A tryptophan sits in a helical stretch of our target, with a threonine just before it and a proline, a phenylalanine and a histidine close behind. Further along the chain, another helical stretch brings leucines and acidic side chains to the same site. The target is a bacterial DUF2442 domain-containing protein, and the binder is a nanobody.

Here is the target sequence: MNSLAIVEREAAASNVEVTEDELIVSLFDGRRISVPITWYPRLFHGTVEERSTYELMGRGTGIHWPLLDEDISVSGLLKGNPSFESERSLQNWLDDKAAKNSL

And here is the nanobody we start from: EVQLVESGGGVVQPGGSLRLSCAASGFTSGIGIMYWYRQAAGIERELIASIYSTGKAYYVDSVKGRFTISRDNSENTMYLQMNSLRAEDTGLYYCASLNRSPRIPGAFTIYWGQGTLVTVSS

This is the structural model for those sequences.
Amino acid sequence: MNSLAIVEREAAASNVEVTEDELIVSLFDGRRISVPITWYPRLFHGTVEERSTYELMGRGTGIHWPLLDEDISVSGLLKGNPSFESERSLQNWLDDKAAKNSL
Amino acid sequence: EVQLVESGGGVVQPGGSLRLSCAASGFTSGIGIMYWYRQAAGIERELIASIYSTGKAYYVDSVKGRFTISRDNSENTMYLQMNSLRAEDTGLYYCASLNRSPRIPGAFTIYWGQGTLVTVSS
């Protein structure tokens, strides 16, 4: 009997949507994950343009928002992991964002 | 139980002033980052001002110089002083708090008040 490799489906994002209330991630295997946007405070504070500007990394195992410098892993989403950023780090980032020199 | 209760809304003429209050209770770790949002008829709720636990404040351009947000951490109360009011400031004003969830370790969640109505009538 040949050993049959058990092929685990890699959880990878096919689509990402950020609404006013939720981060919604569709996976290639057909699952759809929705979490509160406040779990990722940088997304919560982002503009529509900043939230909608993202890149899929590692063939969809990671999501990067370049305008917010935010990274979220699909495996982390599946585990129910929010952002673990400290309140002080978030306040510093918000201060920099509010003072931003886009040039 | 976490509660945010707004007060101080009312009817005022253009150029007038109002002071809104937001009393917060039920938070075990302090009241976190606090916000004022407003919602005019037919428009999505918009952020207008925020204040961090350190007292640092941020304002959107449409209210800068006219509105002042402040907080009294000893009374768990936030205020919005609104001066030089205009008709476009009419709307339902909401207090909100972004704070750590007691149920989901490390997660932030947002708590909302019920709103207080501000009418600037000509």
């Amino acid at each position: 009997m040949n050993s049959l490799a058990i092929v685990e489906r890699e959880a990878a994002a096919s689509n990402v949507e950020v609404t006013e209330d939720e981060l919604i991630v569709s996976l290639f295997d057909g699952r759809r994950i929705s979490v509160p946007i406040t779990w990722y405070p940088r997304l919560f504070h982002g503009t529509v343009e900043e939230r909608s500007t993202y890149e899929l990394m590692g063939r969809g195992t990671g999501i990067h928002w370049p305008l917010l410098d935010e990274d979220i892993s699909v495996s982390g989403l599946l585990k129910g992991n929010p952002s673990f950023e400290s309140e002080r780090s978030l306040q510093n980032w918000l201060d920099d964002k509010a003072a931003k020199n886009s040039l | 139980e976490v509660q945010l209760v707004e007060s101080g809304g009312g009817v005022v003429q253009p150029g007038g002033s109002l002071r809104l209050s937001c009393a917060a209770s039920g938070f075990t770790s302090g009241i976190g980052i606090m916000y004022w949002y407003r919602q005019a008829a037919g428009i999505e709720r918009e952020l207008i001002a925020s204040i961090y636990s350190t007292g640092k404040a941020y304002y959107v351009d449409s209210v800068k110089g006219r509105f002042t947000i402040s907080r009294d951490n000893s009374e768990n109360t936030m205020y919005l002083q609104m001066n030089s009011l205009r008709a476009e400031d009419t709307g339902l004003y909401y207090c909100a708090s972004l704070n750590r969830s007691p149920r989901i370790p490390g997660a932030f969640t947002i708590y909302w008040g019920q709103g207080t109505l501000v009418t600037v009538s000509s």

All the structures and binding outcomes I describe are computed, and none has been measured. Residues are numbered sequentially along each chain, without an antibody numbering scheme.

In the starting model, the binder's CDR3 lies against target T38, W39, P41, F44, P82 and E87. From CDR1, Y35 reaches target F44 and H45, while CDR2 runs along the helix carrying target Q91, L94, D95 and A98. We compare each mutant with the working design, meaning the best so far, and carry a replacement forward only if it ranks higher.

We begin in CDR2 with Y58H, which is predicted to be affinity-lowering. The tyrosine rests against target A98, and with histidine there, the binder cannot be placed on the target with confidence. That modest contact does little to explain the result. We stay with the starting design.

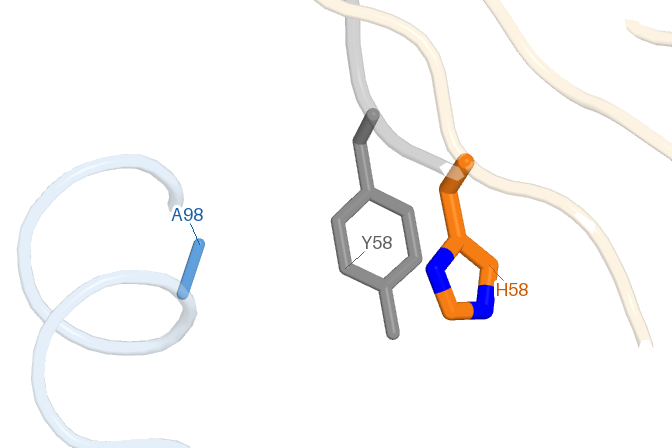
Binder replacement Y58H is shown beside target A98, with the old side chain in gray, the new one in orange and the target in blue. Here and below, any dashes link polar atoms that lie close in one sampled model; the text counts only contacts that most of the models share.

If we give the binder F108L, in CDR3, it is expected to bind less strongly. The phenylalanine lies against target P41 and E87, and its backbone forms a hydrogen bond with target T38. The mutant has no reliable pose. Leucine is still hydrophobic, so I infer that the size or flat face of the ring matters here.

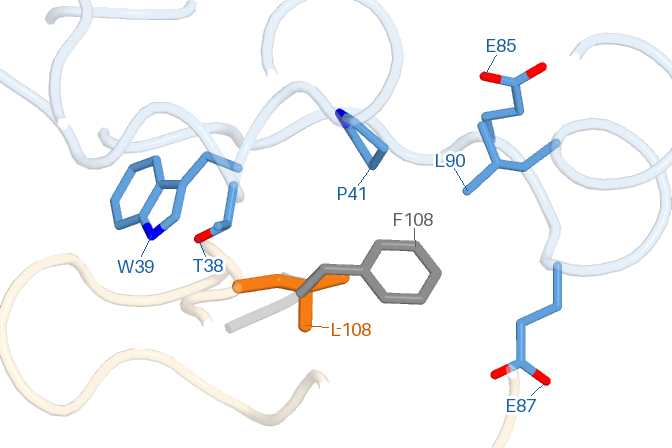
F108L is overlaid on the earlier design's pose, among target T38, W39, P41, E85, E87 and L90.

L98M, also in CDR3, probably impairs binding, according to the prediction. The leucine nestles against target T38 and F44, whereas methionine leaves the binder's position uncertain. Its longer, more flexible chain may suit that spot less well than a compact, branched one. We keep leucine.

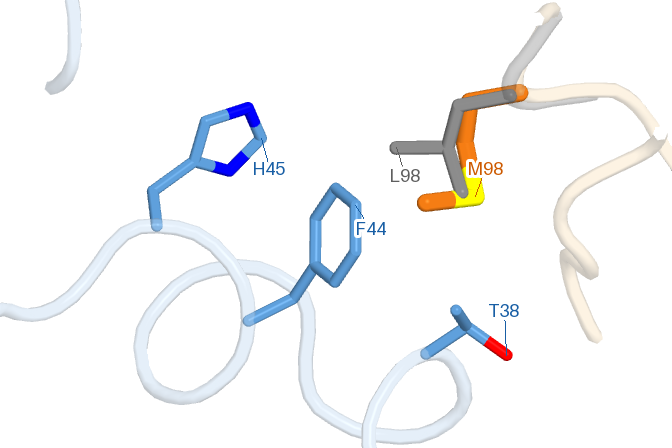
L98M is superimposed on the earlier design's pose, near target T38, F44 and H45.

For mutant Y52T, in CDR2, predicted affinity is similar to that of the working design. Tyrosine lies along target Q91 and L94; threonine keeps the L94 contact and hydrogen-bonds to target D95. Elsewhere, binder T54 also bonds to D95, binder I33 meets L94, and binder Y35 settles against target H45. These gains may offset the missing ring, but a tie is not carried forward.

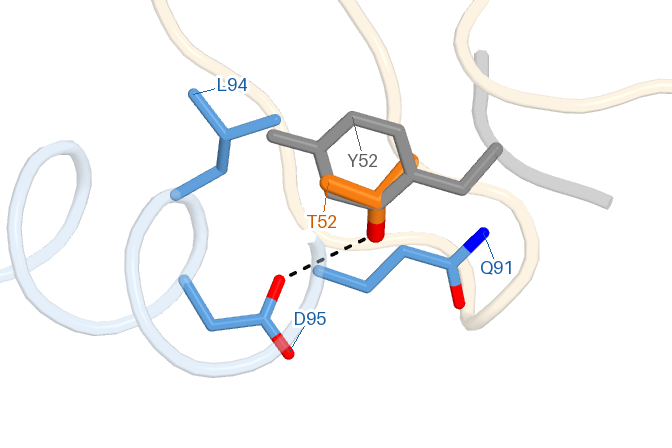
Y52T is shown with target Q91, L94 and D95.

L98H probably leaves the binder holding the target less tightly, as modelled. Leucine's contacts with target T38 and F44 give way to an arrangement too uncertain to read. Histidine is flatter and more polar, and taken with methionine, it suggests that this position prefers both the shape and the oiliness of leucine.

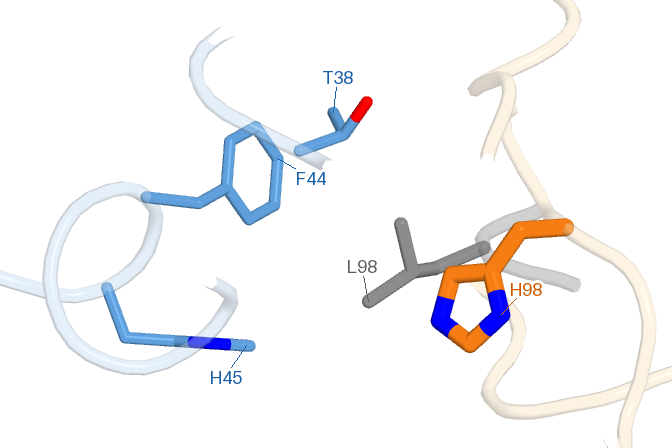
L98H is placed on the earlier design's pose, beside target T38, F44 and H45.

In CDR1, mutant I33L is computed to be affinity-preserving. Isoleucine only grazes target L90, while leucine makes fuller contact with target L94. Moving the branch seems to change which target leucine is reached without any clear benefit, so isoleucine stays.

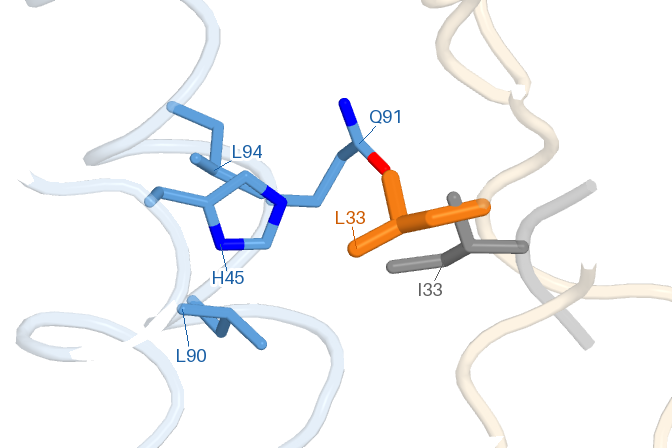
I33L appears among target H45, L90, Q91 and L94.

If we make I110Y, in CDR3, the binder is predicted to bind less strongly. Like binder L98, this isoleucine sits against target T38 and F44. With tyrosine, no dependable pose emerges. You might expect an aromatic ring to pair well with F44, but there may be too little room for it and its hydroxyl.

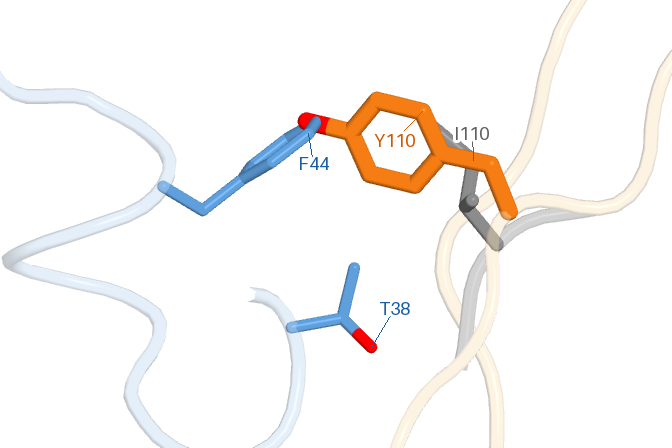
I110Y is overlaid on the earlier design's pose, next to target T38 and F44.

F108T probably impairs binding, by the computed ranking. Phenylalanine offers contacts with target P41 and E87 and the backbone bond to T38; with threonine, we cannot say where the binder sits. Two smaller side chains, one nonpolar and one polar, have now fallen short, which strengthens the case for a broad ring.

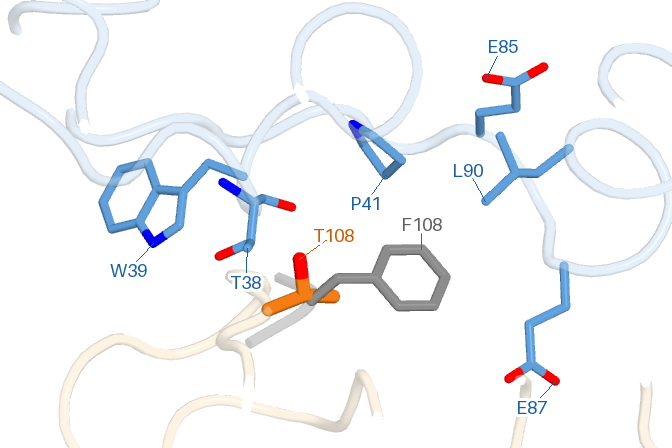
F108T is superimposed on the earlier design's pose, with target T38, W39, P41, E85, E87 and L90.

For mutant Y35V, in CDR1, modelled affinity is lower than the working design's. Tyrosine leans on target F44 and hydrogen-bonds to target H45, and the valine mutant has no trustworthy placement. Valine is short and has no hydroxyl, so it plausibly does neither job.

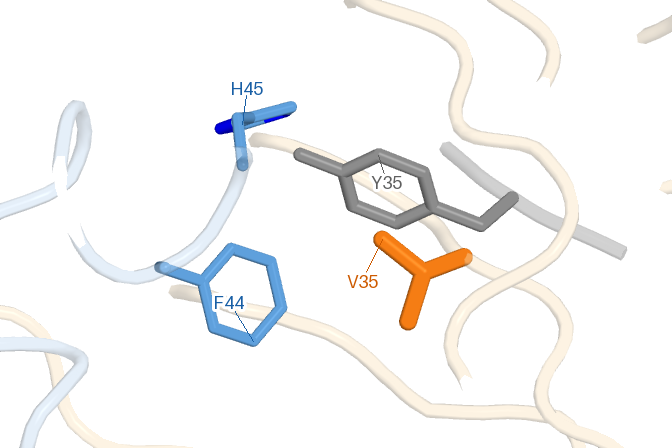
Y35V is shown beside target F44 and H45.

A107F, in CDR3, probably loosens the binder's predicted hold. Alanine tucks its methyl group against target W39 and P82. With phenylalanine the complex becomes uncertain, and the simplest reading is that a space suited to a methyl cannot take a whole ring. Our working design is still the starting sequence.

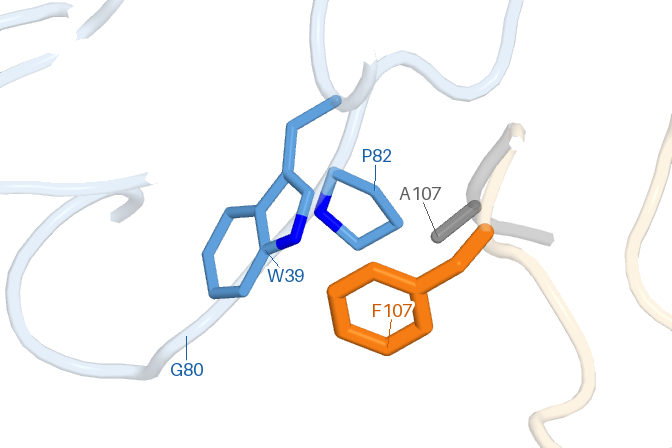
A107F appears with target W39, G80 and P82.

Mutant I104V, in the same loop, is predicted to be affinity-enhancing. Both isoleucine and valine rest against target W39, so the contacts do not explain the gain. Valine is one carbon smaller and may simply sit more comfortably against the tryptophan. I104V joins the working design.

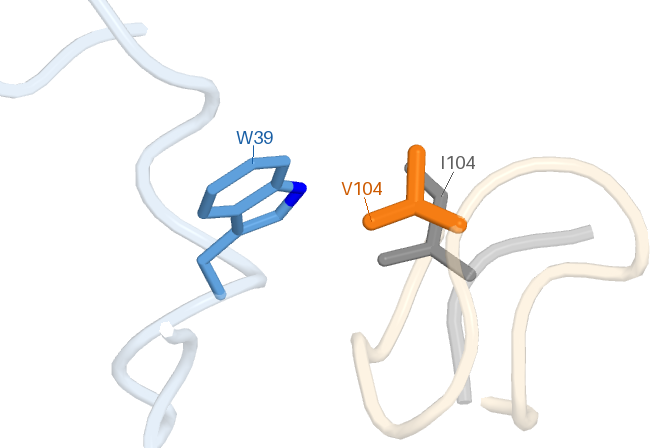
I104V is shown against target W39.

If we now add G32V, in CDR1, the binder is expected to bind more strongly. Glycine hardly reaches target E87, whereas valine presses against it. Meanwhile, in CDR3, binder R100 gains a salt bridge to that same glutamate, and binder F108 gains contact with target L90. The added side chain may fill a gap and help the neighbouring loop settle, so part of the benefit could be indirect. We carry G32V/I104V forward.

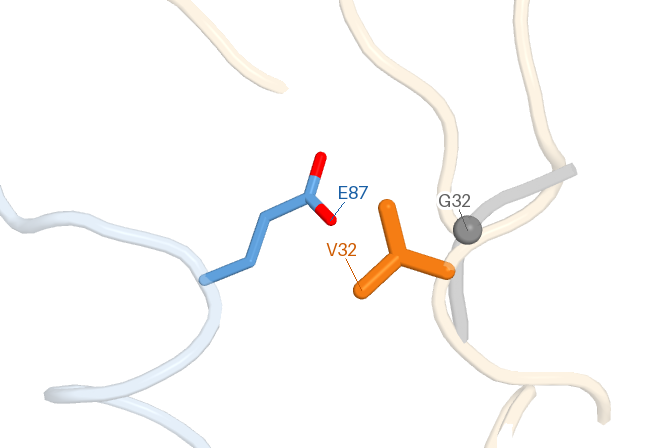
G32V is shown next to target E87.

R100E probably impairs binding, and the predicted loss is large. Arginine forms the salt bridge with target E87, while glutamate finds no lasting contact with the target. Reversing the charge removes an attraction and may add repulsion, though this mutant cannot separate those effects. Arginine stays.

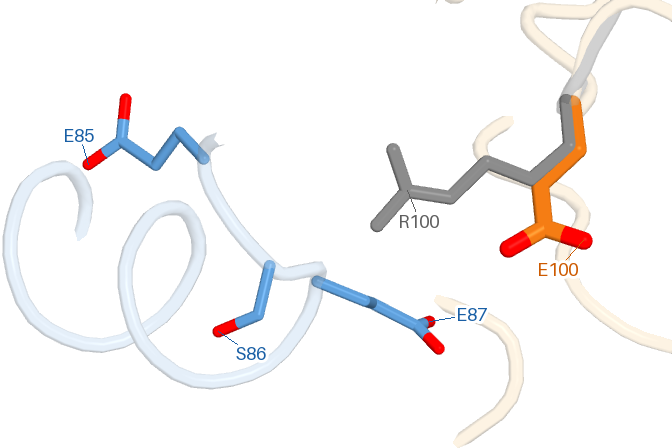
R100E appears with target E85, S86 and E87.

For mutant Y35E, computed affinity is far lower than that of the working design. At this stage the tyrosine still hydrogen-bonds to target H45, and with glutamate the binder has no convincing pose. Glutamate can accept hydrogen bonds, but it is shorter and its charge is costly to bury. Together with valine, it suggests a need for a polar tip held out on a rigid ring.

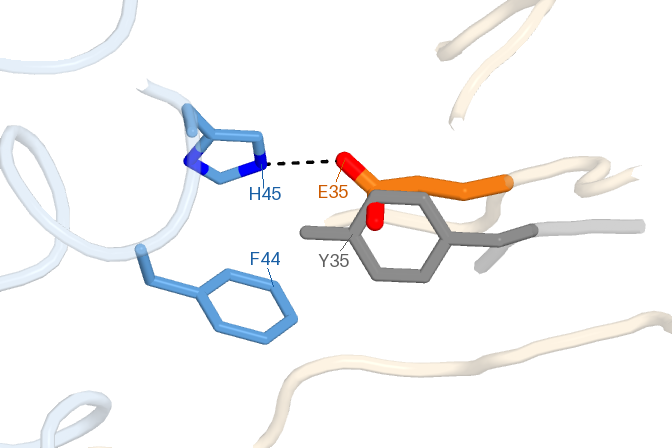
Y35E is shown near target F44 and H45.

Y58N, in CDR2, probably leaves the binder holding the target far more tightly, in the model. In the working design, tyrosine hydrogen-bonds to target D95 and lies against A98; asparagine only brushes them. Binder Y52, however, gains a hydrogen bond to the backbone of target Q91. Perhaps asparagine lets CDR2 seat better along the helix. Shrinking the side chain is not a sufficient explanation, since histidine ranks lower here, albeit in the starting background, and the contacts leave the size of the gain unexplained. The working design becomes G32V/Y58N/I104V.

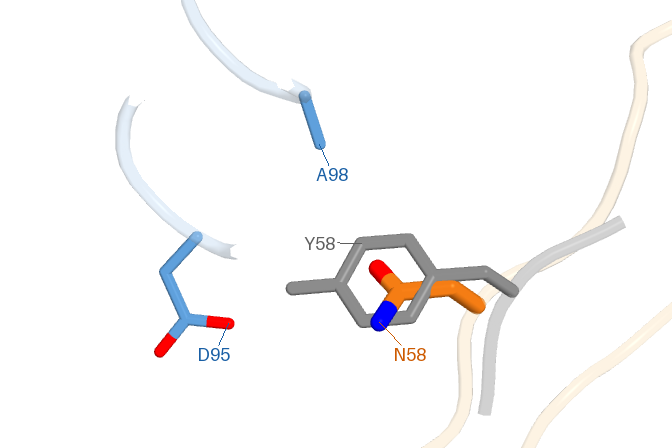
Y58N is shown beside target D95 and A98.

Mutant V104Q is predicted to be sharply affinity-lowering. Glutamine keeps valine's contact with target W39 and even adds a hydrogen bond to the backbone of target G80, so the contacts alone would mislead us. One possibility is that stripping water from an amide beside the tryptophan costs more than the bond repays. We keep valine.

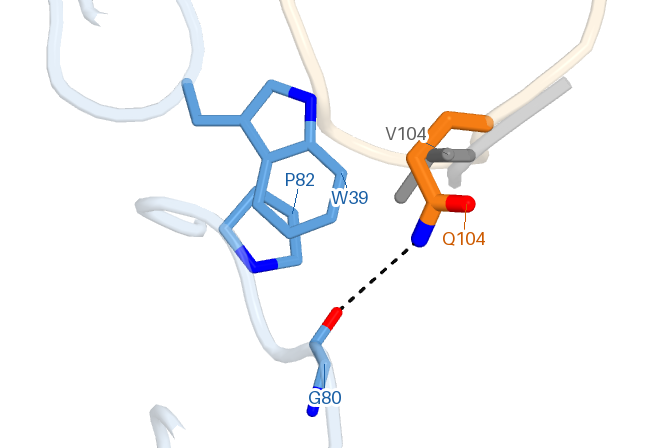
V104Q appears with target W39, G80 and P82.

The best design overall is therefore G32V/Y58N/I104V, which ranks far above the start and has a confidently predicted interface.

Here is its sequence: EVQLVESGGGVVQPGGSLRLSCAASGFTSGIVIMYWYRQAAGIERELIASIYSTGKANYVDSVKGRFTISRDNSENTMYLQMNSLRAEDTGLYYCASLNRSPRVPGAFTIYWGQGTLVTVSS

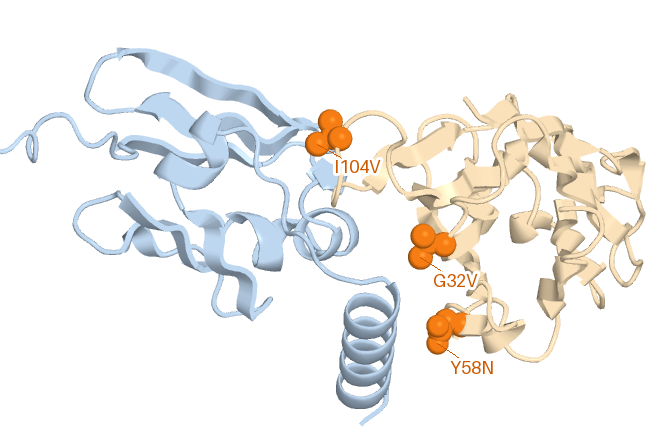
The whole final complex is shown with the target in pale blue, the binder in pale orange and the side chains of G32V/Y58N/I104V as orange spheres.

So what does this target want from a binder? Around target T38, W39, P41 and F44, the predictions favor hydrophobic CDR3 side chains of closely matched size. On the binder, that means valine at 104 and alanine at 107 against the tryptophan, leucine at 98, isoleucine at 110, and the broad ring of F108, with its backbone bond to target T38. Beside this patch, they favor tyrosine at binder position 35, able to reach target H45.

Along the acidic stretch, the predictions favor binder V32 against target E87 and a positive charge at binder R100 to pair with it. Binder K56 makes a similar salt bridge to target D95, though no mutant tests it. At binder position 58, asparagine is preferred despite touching the target only lightly. Positions 33 and 52 look more forgiving, accepting leucine and threonine respectively in the starting background.

What the predictions disfavor on the binder is a bulky ring at 107 or 110, loss of the ring at 35 or 108, methionine or histidine at 98, and histidine at 58, at least in the starting design. Above all, they advise against glutamate at 35 or 100, and against glutamine at 104, even with the extra hydrogen bond it offers.